# Substitutions in a nanobody designed against a lipocalin-like protein

An arginine in a loop of the target, a lipocalin-like domain-containing protein, lends a positive charge to a site built largely of strands. The binder is a nanobody (VHH). All structures and outcomes described here are computed predictions, plausible but untested by experiment.

Target sequence: MTRALFLLVFILLVLSCKDTRMANDQLNLESKLRGKWVARAFDGELHEVWGLNNNGWMQQQGFYIEKNDTSYAATTQIQKVGDDIILFSVILNSNPKIFKSVKFEENEIIFKNDDYKNPYEVKYEFLSNENYRRTITGRENDSLVVYEFNFEKTK

Starting nanobody: DVQLVESGGGLVQPGGSLRLSCAASGFTFSSSNMGWFRQAPGKEREFIGAILAFENYEFYAISEKGRFTISRDNSKNTLYLQMNSLRPEDTAVYYCAKSSDTNFVTTSLFKYWGQGTLVTVSS

Structure prediction before any mutation:
Amino acid sequence: MTRALFLLVFILLVLSCKDTRMANDQLNLESKLRGKWVARAFDGELHEVWGLNNNGWMQQQGFYIEKNDTSYAATTQIQKVGDDIILFSVILNSNPKIFKSVKFEENEIIFKNDDYKNPYEVKYEFLSNENYRRTITGRENDSLVVYEFNFEKTK
Amino acid sequence: DVQLVESGGGLVQPGGSLRLSCAASGFTFSSSNMGWFRQAPGKEREFIGAILAFENYEFYAISEKGRFTISRDNSKNTLYLQMNSLRPEDTAVYYCAKSSDTNFVTTSLFKYWGQGTLVTVSS
Repeated sequence: MTRALFLLVFILLVLSCKDTRMANDQLNLESKLRGKWVARAFDGELHEVWGLNNNGWMQQQGFYIEKNDTSYAATTQIQKVGDDIILFSVILNSNPKIFKSVKFEENEIIFKNDDYKNPYEVKYEFLSNENYRRTITGRENDSLVVYEFNFEKTK
Repeated sequence: DVQLVESGGGLVQPGGSLRLSCAASGFTFSSSNMGWFRQAPGKEREFIGAILAFENYEFYAISEKGRFTISRDNSKNTLYLQMNSLRPEDTAVYYCAKSSDTNFVTTSLFKYWGQGTLVTVSS
């Protein structure tokens, strides 16, 4: 094997490793999130439905239900943009909130907003195949504000 | 023009079952978010559940403890509500509704409604 051919094979292996890692991250995220989820929140429930978007990553439709009424809705996408994994969220008629992943592990993903004060962090913890926790962190009047939502998979 | 026509209402005994249908026309049914609501006499209209075009996922109001099931048949442009273990407090006019938004199912965005079908649960 010539030195040029060996270097070419090494470059292809490095590129293949990076592409395989991203594909594995995508499949792991789907296996962890896809489905219907409910968390108790305030006097009601947060409902979230995760599925695939057009890019084979994740999108979600979410609703807050209190009593027998839906009071607000949101959409969220998680997708690759260049070498970054981005969380993009729109609450009804609001401007989008954009977060970049700073940790992307099998059971824990952390997204941060580099230049936003509130919220500035969204964390996903996959506790089991049937439970995940989402923690949203921000500030209100110089005080740390943390909202923790414990989601259970529904039928 | 969007048209929604509910059917299948009637008198049923407590513990019984009933399947409501909603015939839809005037829009692309398979790509629409659809919902069921009800209004009991003297009460506000309340959300029962919805089915999304997205992944055909169903979700239900908190008060529904697995007694009601929403489904759709895209080949027949028909939405269904299967109601089991019916109770007198389920007596209401039941409404089929279509969201005006492909991404949202907030109650205020259900802008297209049928005329309703009466369900009476009584011995």

Numbering runs sequentially along each chain and follows no antibody scheme. In the starting design, CDR2 lies across the target's strands, CDR3 contacts the stretch from Asp69 to Thr75, and framework residues meet target Ile65 and Asn68. Each variant is made from, and compared with, the current lead, initially this design.

## CDR2 and the target's strands

F54Y adds a hydroxyl to binder Phe54, whose ring rests against target Trp50, Gly51, Gln59 and Gln61. The predicted consequence for complex formation is a large loss. No reliable pose emerges, and one possibility is that the starting arrangement cannot accommodate a polar group at the ring's tip.

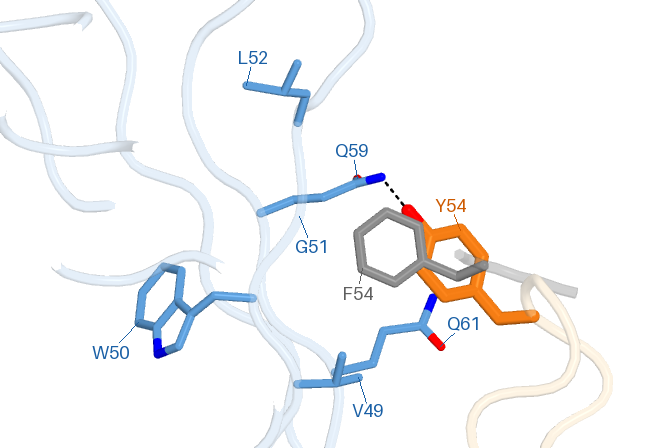
F54Y, with the old side chain in gray, the new one in orange, and target residues including Trp50, Gly51, Gln59 and Gln61 in blue. Only one of the repeated predictions is pictured each time, with dashes for its possible hydrogen bonds; only those that persist from model to model count as bonds in the text.

E58Q neutralizes binder Glu58, which has no persistent contact with the target. With this substitution, the nanobody likely ranks far below the current lead. The model cannot place the variant with confidence. Direct contacts do not explain the loss, although longer-range attraction to nearby target Lys36 may contribute.

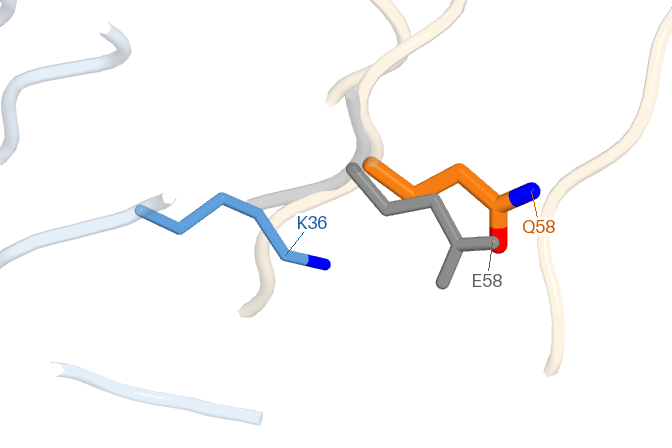
E58Q, shown with target Lys36.

L52D puts a carboxylate in place of binder Leu52, which leans on target Gln61. According to the model, it likely diminishes binding greatly. The complex has no dependable geometry, perhaps because a charge is costly to shield from water where a nonpolar side chain previously sat.

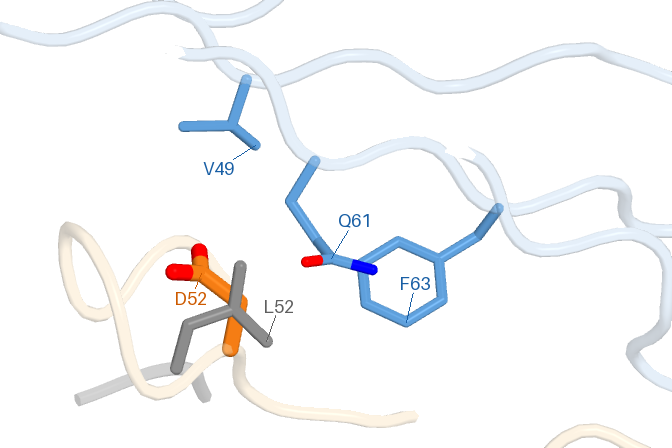
L52D, with target Val49, Gln61 and Phe63.

Next is E55D, which shortens binder Glu55, a residue that forms a salt bridge with target Arg34 and touches Gly51. It is predicted to hurt binding severely. No clear pose results. Since the charge is retained, the likely difficulty is that aspartate reaches the arginine less easily.

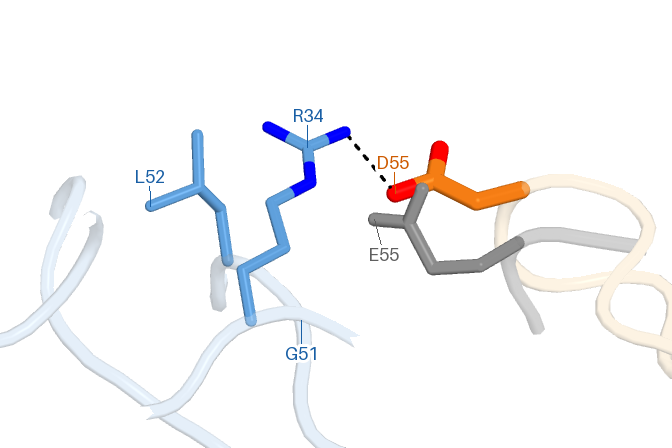
E55D, with target Arg34, Gly51 and Leu52.

F59I replaces the ring of binder Phe59, which lies against target Phe63 and Ile65, with a branched aliphatic group. The modelled association deteriorates. The variant's placement is uncertain, but the result suggests that hydrophobicity alone does not reproduce the fit of a flat phenyl ring.

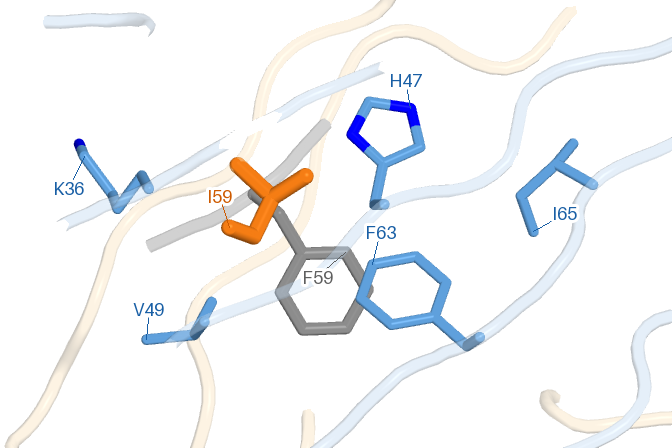
F59I, with target His47, Val49, Phe63 and Ile65.

F54T exchanges the binder ring that covers target Trp50, Gly51, Gln59 and Gln61 for a small polar side chain. Its expected effect, relative to the current lead, is to reduce binding sharply. The model settles on no trustworthy complex, and threonine probably leaves much of this patch uncovered.

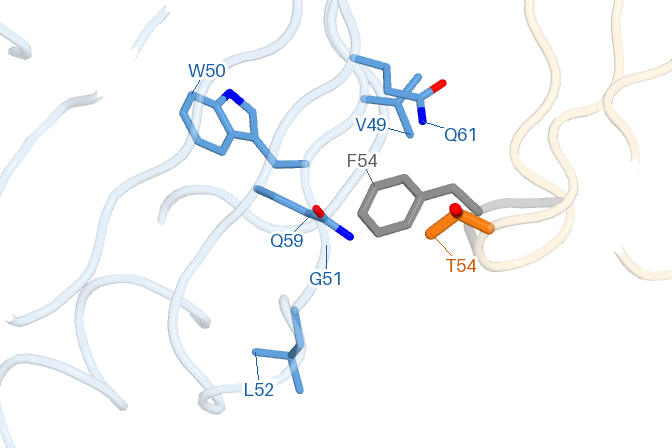
F54T laid onto the current lead's pose, with target Trp50, Gly51, Gln59 and Gln61.

F54V places valine, similar in shape to threonine but nonpolar, over the same patch around target Gly51. The computed consequence is again a large loss, without a reliable pose. Together, the two variants suggest that the missing ring matters more than threonine's polarity.

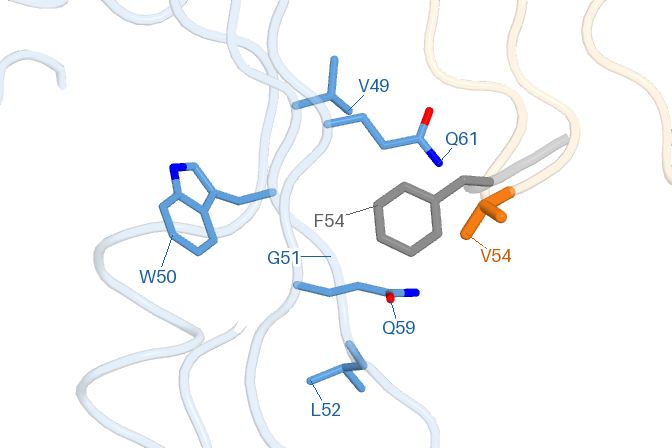
F54V laid onto the current lead's pose, with target Val49, Gly51, Gln59 and Gln61.

## Binder positions 57 to 59, near target Lys36

E58T gives binder position 58 a short, neutral, branched side chain in place of a glutamate with no stable target partner. The variant likely ranks far below the current lead. Its pose is unresolved. Threonine and glutamine differ in shape but both remove the negative charge, which is plausibly the shared cause.

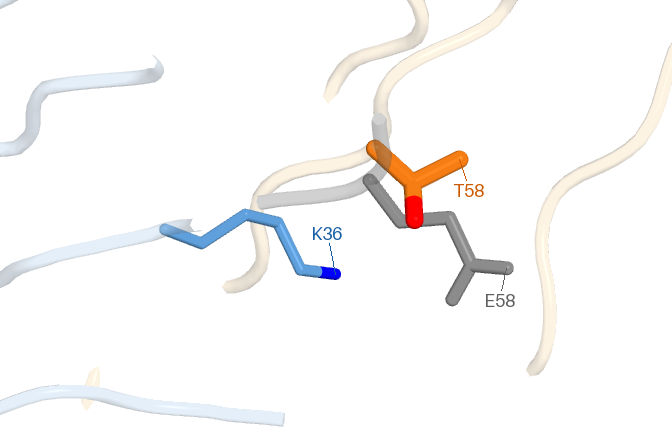
E58T, shown with target Lys36.

Y57A trims binder Tyr57, which rests on target Lys36 and Val49, to a methyl side chain. The model indicates that this likely enhances binding. Ala57 still touches both residues, and the nanobody shifts. Binder Phe59 gains contact with target His47 and Glu48, and framework Phe47 with target Ile65. Binder Glu46 and Phe47 give up their hydrogen bonds to target Asn68, and binder Leu52 leaves target Gln61. Removing the bulky ring may let CDR2 settle more favorably on the strands. Y57A is carried forward in the current lead.

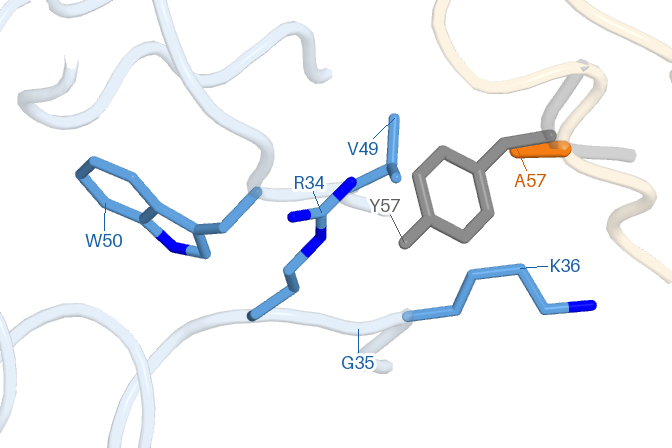
Y57A, with target Gly35, Lys36, Val49 and Trp50.

The next substitution, F59W, enlarges binder Phe59, now nestled among target Lys36, His47, Glu48, Val49 and Phe63. It is predicted to hurt binding badly. Tryptophan keeps these neighbors except Lys36, but the pose moves. Binder Phe47 loses target Ile65, and the backbone of binder Glu58 loses a hydrogen bond that it makes to target Lys36 in the current lead. The indole appears too large to fit without displacing its surroundings.

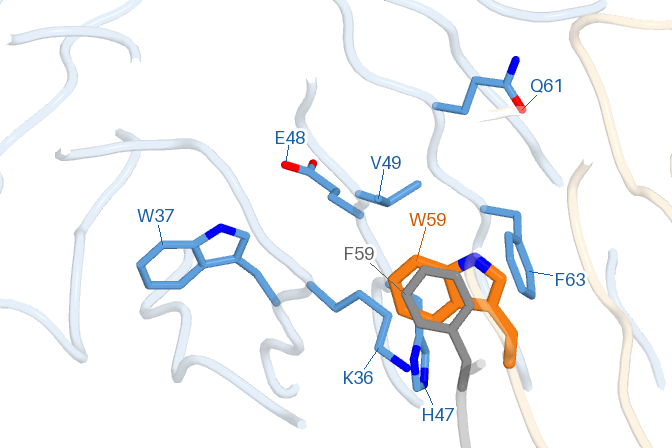
F59W, with target Lys36, His47, Glu48, Val49 and Phe63.

A57F returns an aromatic ring to binder position 57, where alanine touches target Lys36 and Val49. The modelled association deteriorates greatly, and no dependable pose remains. Both phenylalanine and tyrosine fare worse than alanine, which points to ring bulk, more than the hydroxyl, as the liability.

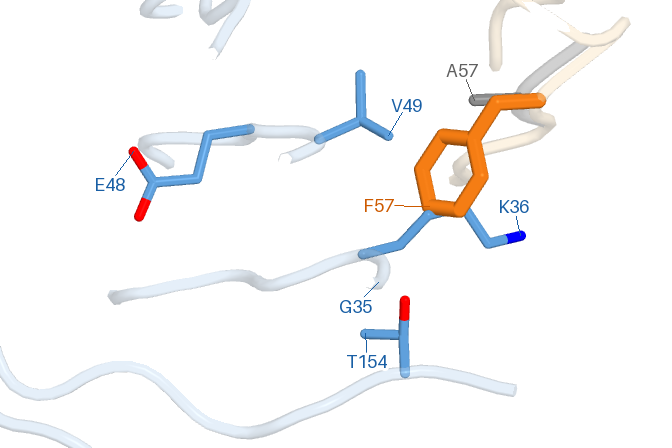
A57F laid onto the current lead's pose, with target Gly35, Lys36, Glu48 and Val49.

## CDR2 against target Gly51, Arg34 and Lys36

F54I substitutes isoleucine for binder Phe54, which now covers target Val49, Gly51, Gln59 and Gln61. Its expected effect is to reduce binding. In a shifted pose, Ile54 trades Gly51 for Gln60 and keeps the other partners. Binder Asn33 and Ser63 gain hydrogen bonds to target Gln61 and Asn68, respectively, and binder Glu55 presses against Arg34, while binder Phe47 leaves Ile65. The additions apparently do not compensate for the lost packing, including that of a flat ring over glycine.

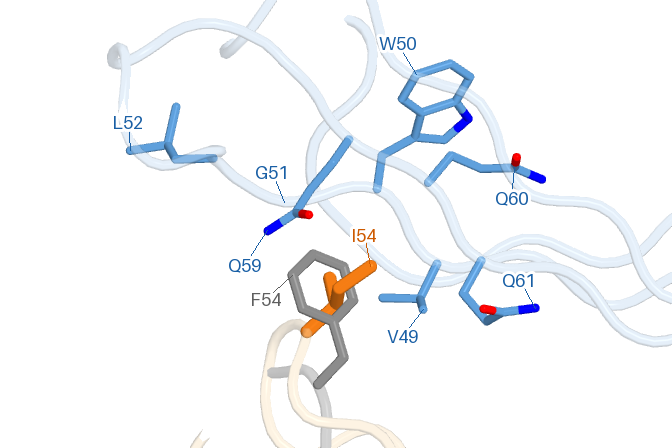
F54I, with target Val49, Gly51, Gln59, Gln60 and Gln61.

F54Y, now in the Ala57 background, adds a hydroxyl to the same ring over target Gly51 and its neighbors. The prediction for complex formation is no appreciable difference. Tyr54 lies against target Val49, Gln59 and Gln61, and hydrogen bonds to Gln59 and the Gly51 backbone. Binder Leu109 gains packing and a backbone hydrogen bond with target Ser71, while binder Glu55 loses Gly51. This pose seems to accommodate the hydroxyl, whose bonds may merely repay its removal from water. The current lead keeps Phe54.

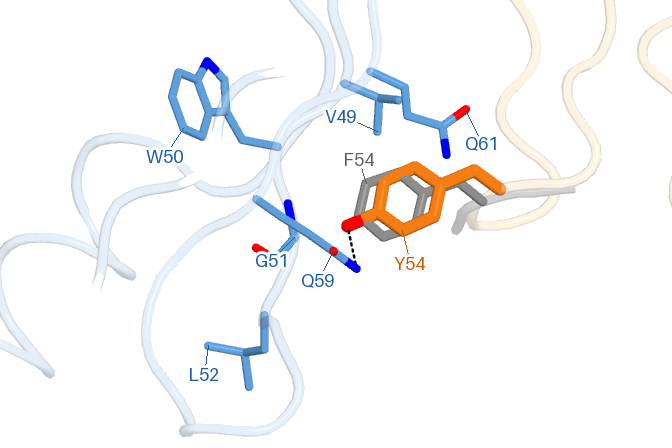
F54Y, with target Val49, Gly51, Gln59 and Gln61.

E55D is also repeated in this background, where binder Glu55 pairs with target Arg34 and touches Val49 and Gly51. The variant likely ranks far below the current lead. It cannot be placed reliably, suggesting that the shifted pose still depends on glutamate's reach.

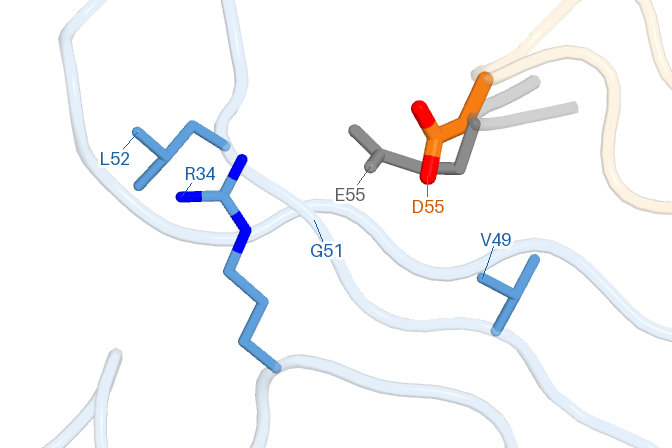
E55D, with target Arg34, Val49 and Gly51.

E58D shortens binder Glu58, whose contact with target Lys36 is a backbone hydrogen bond. According to the model, it likely enhances binding. Asp58 retains that bond and adds a salt bridge to the same lysine, while binder Leu109 comes to rest on target Ser71. The shorter side chain probably holds its charge in a better position for pairing, consistent with the earlier losses on neutralizing this residue. E58D joins Y57A in the current lead.

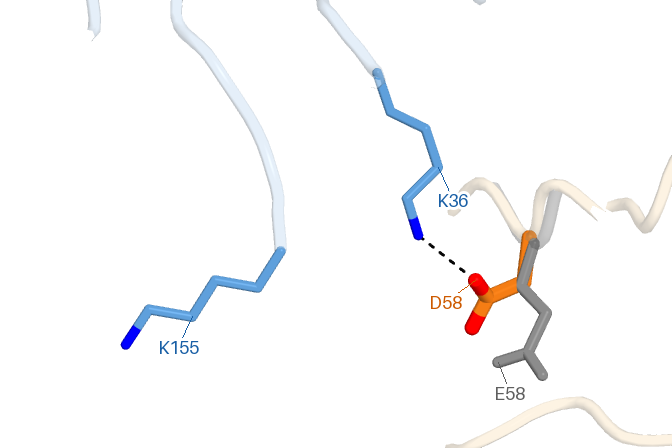
E58D, with target Lys36 and Lys155.

With Asp58 in place, E55D again shortens the binder glutamate that lies along target Val49 and Gly51 and pairs with Arg34. It is predicted to hurt binding severely, and no convincing pose is found. The same shortening thus has opposite effects at positions 55 and 58, presumably because each charge pair has its own preferred geometry.

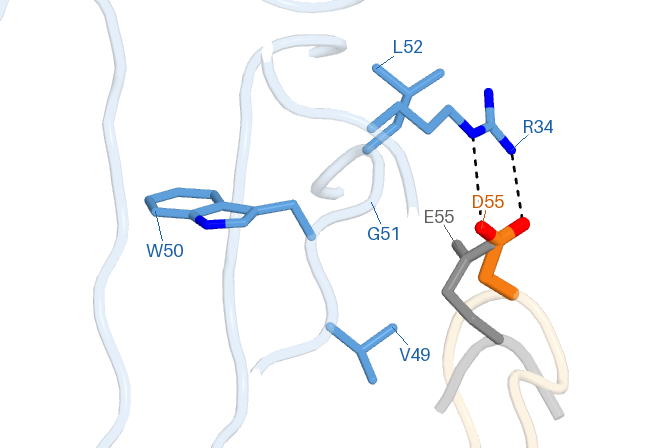
E55D, with target Arg34, Val49, Trp50 and Gly51.

## The CDR3 loop

D101S removes the charge of binder Asp101, which makes no lasting contact with the target. The modelled association seems to hold. Ser101 likewise finds no partner, although binder Phe104 picks up target Ala73. The charge appears dispensable, and the substitution is not carried forward.

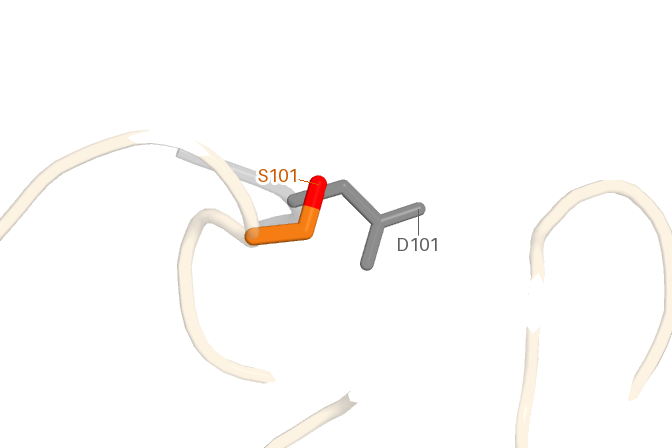
D101S, with no target residue near enough to be drawn.

S99N enlarges binder Ser99, another residue without a consistent target contact. Its expected effect, relative to the current lead, is to reduce binding. Asn99 does not engage the target either, yet binder Phe37 loses target Ile65 and binder Leu109 loses target Ser71. An indirect change in CDR3 shape is possible, but the contacts do not establish a cause.

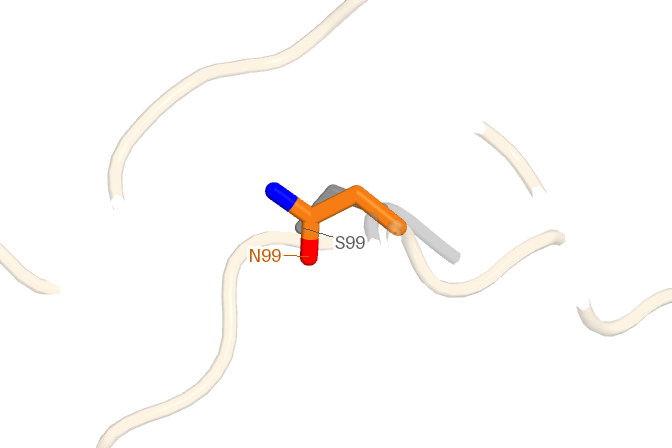
S99N, with no target residue near enough to be drawn.

## The whole interface

The best design overall carries Y57A and E58D. It is predicted to bind far better than the starting nanobody, with moderate confidence in the modelled interface.

Final nanobody: DVQLVESGGGLVQPGGSLRLSCAASGFTFSSSNMGWFRQAPGKEREFIGAILAFENADFYAISEKGRFTISRDNSKNTLYLQMNSLRPEDTAVYYCAKSSDTNFVTTSLFKYWGQGTLVTVSS

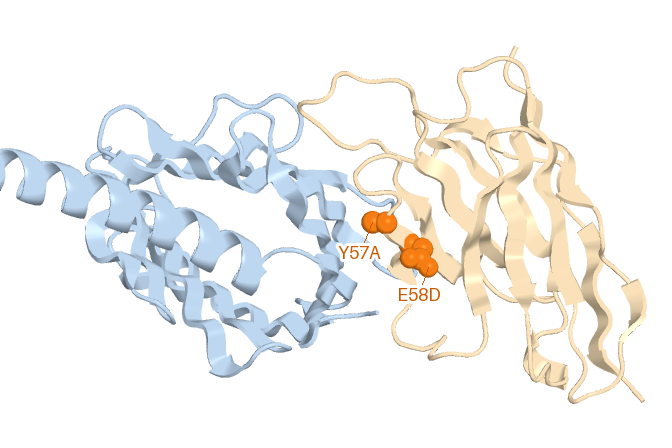
The final complex, with the target in pale blue, the binder in pale orange, and the side chains changed by Y57A and E58D as orange spheres.

The predictions favor an interface carried by CDR2. Around it, framework Phe37 and Phe47 meet target Ile65, binder Ile62 meets target Val38, Arg40 and Glu45, and CDR3 Thr106 and Leu109 touch target Asn93 and Ser71, respectively. These supporting positions are not tested by substitution.

Within CDR2, the model prefers an aromatic ring at position 54 over target Gly51, with tyrosine tolerated in the Ala57 background. It favors glutamate at 55 to reach target Arg34, a small alanine at 57, aspartate at 58 to pair with target Lys36, and phenylalanine at 59 against target Val49 and Phe63. On these predictions, the changes to avoid are aspartate at binder position 52 or 55, branched nonaromatic residues at 54, rings at 57, neutral residues at 58, isoleucine or tryptophan at 59, and asparagine at 99.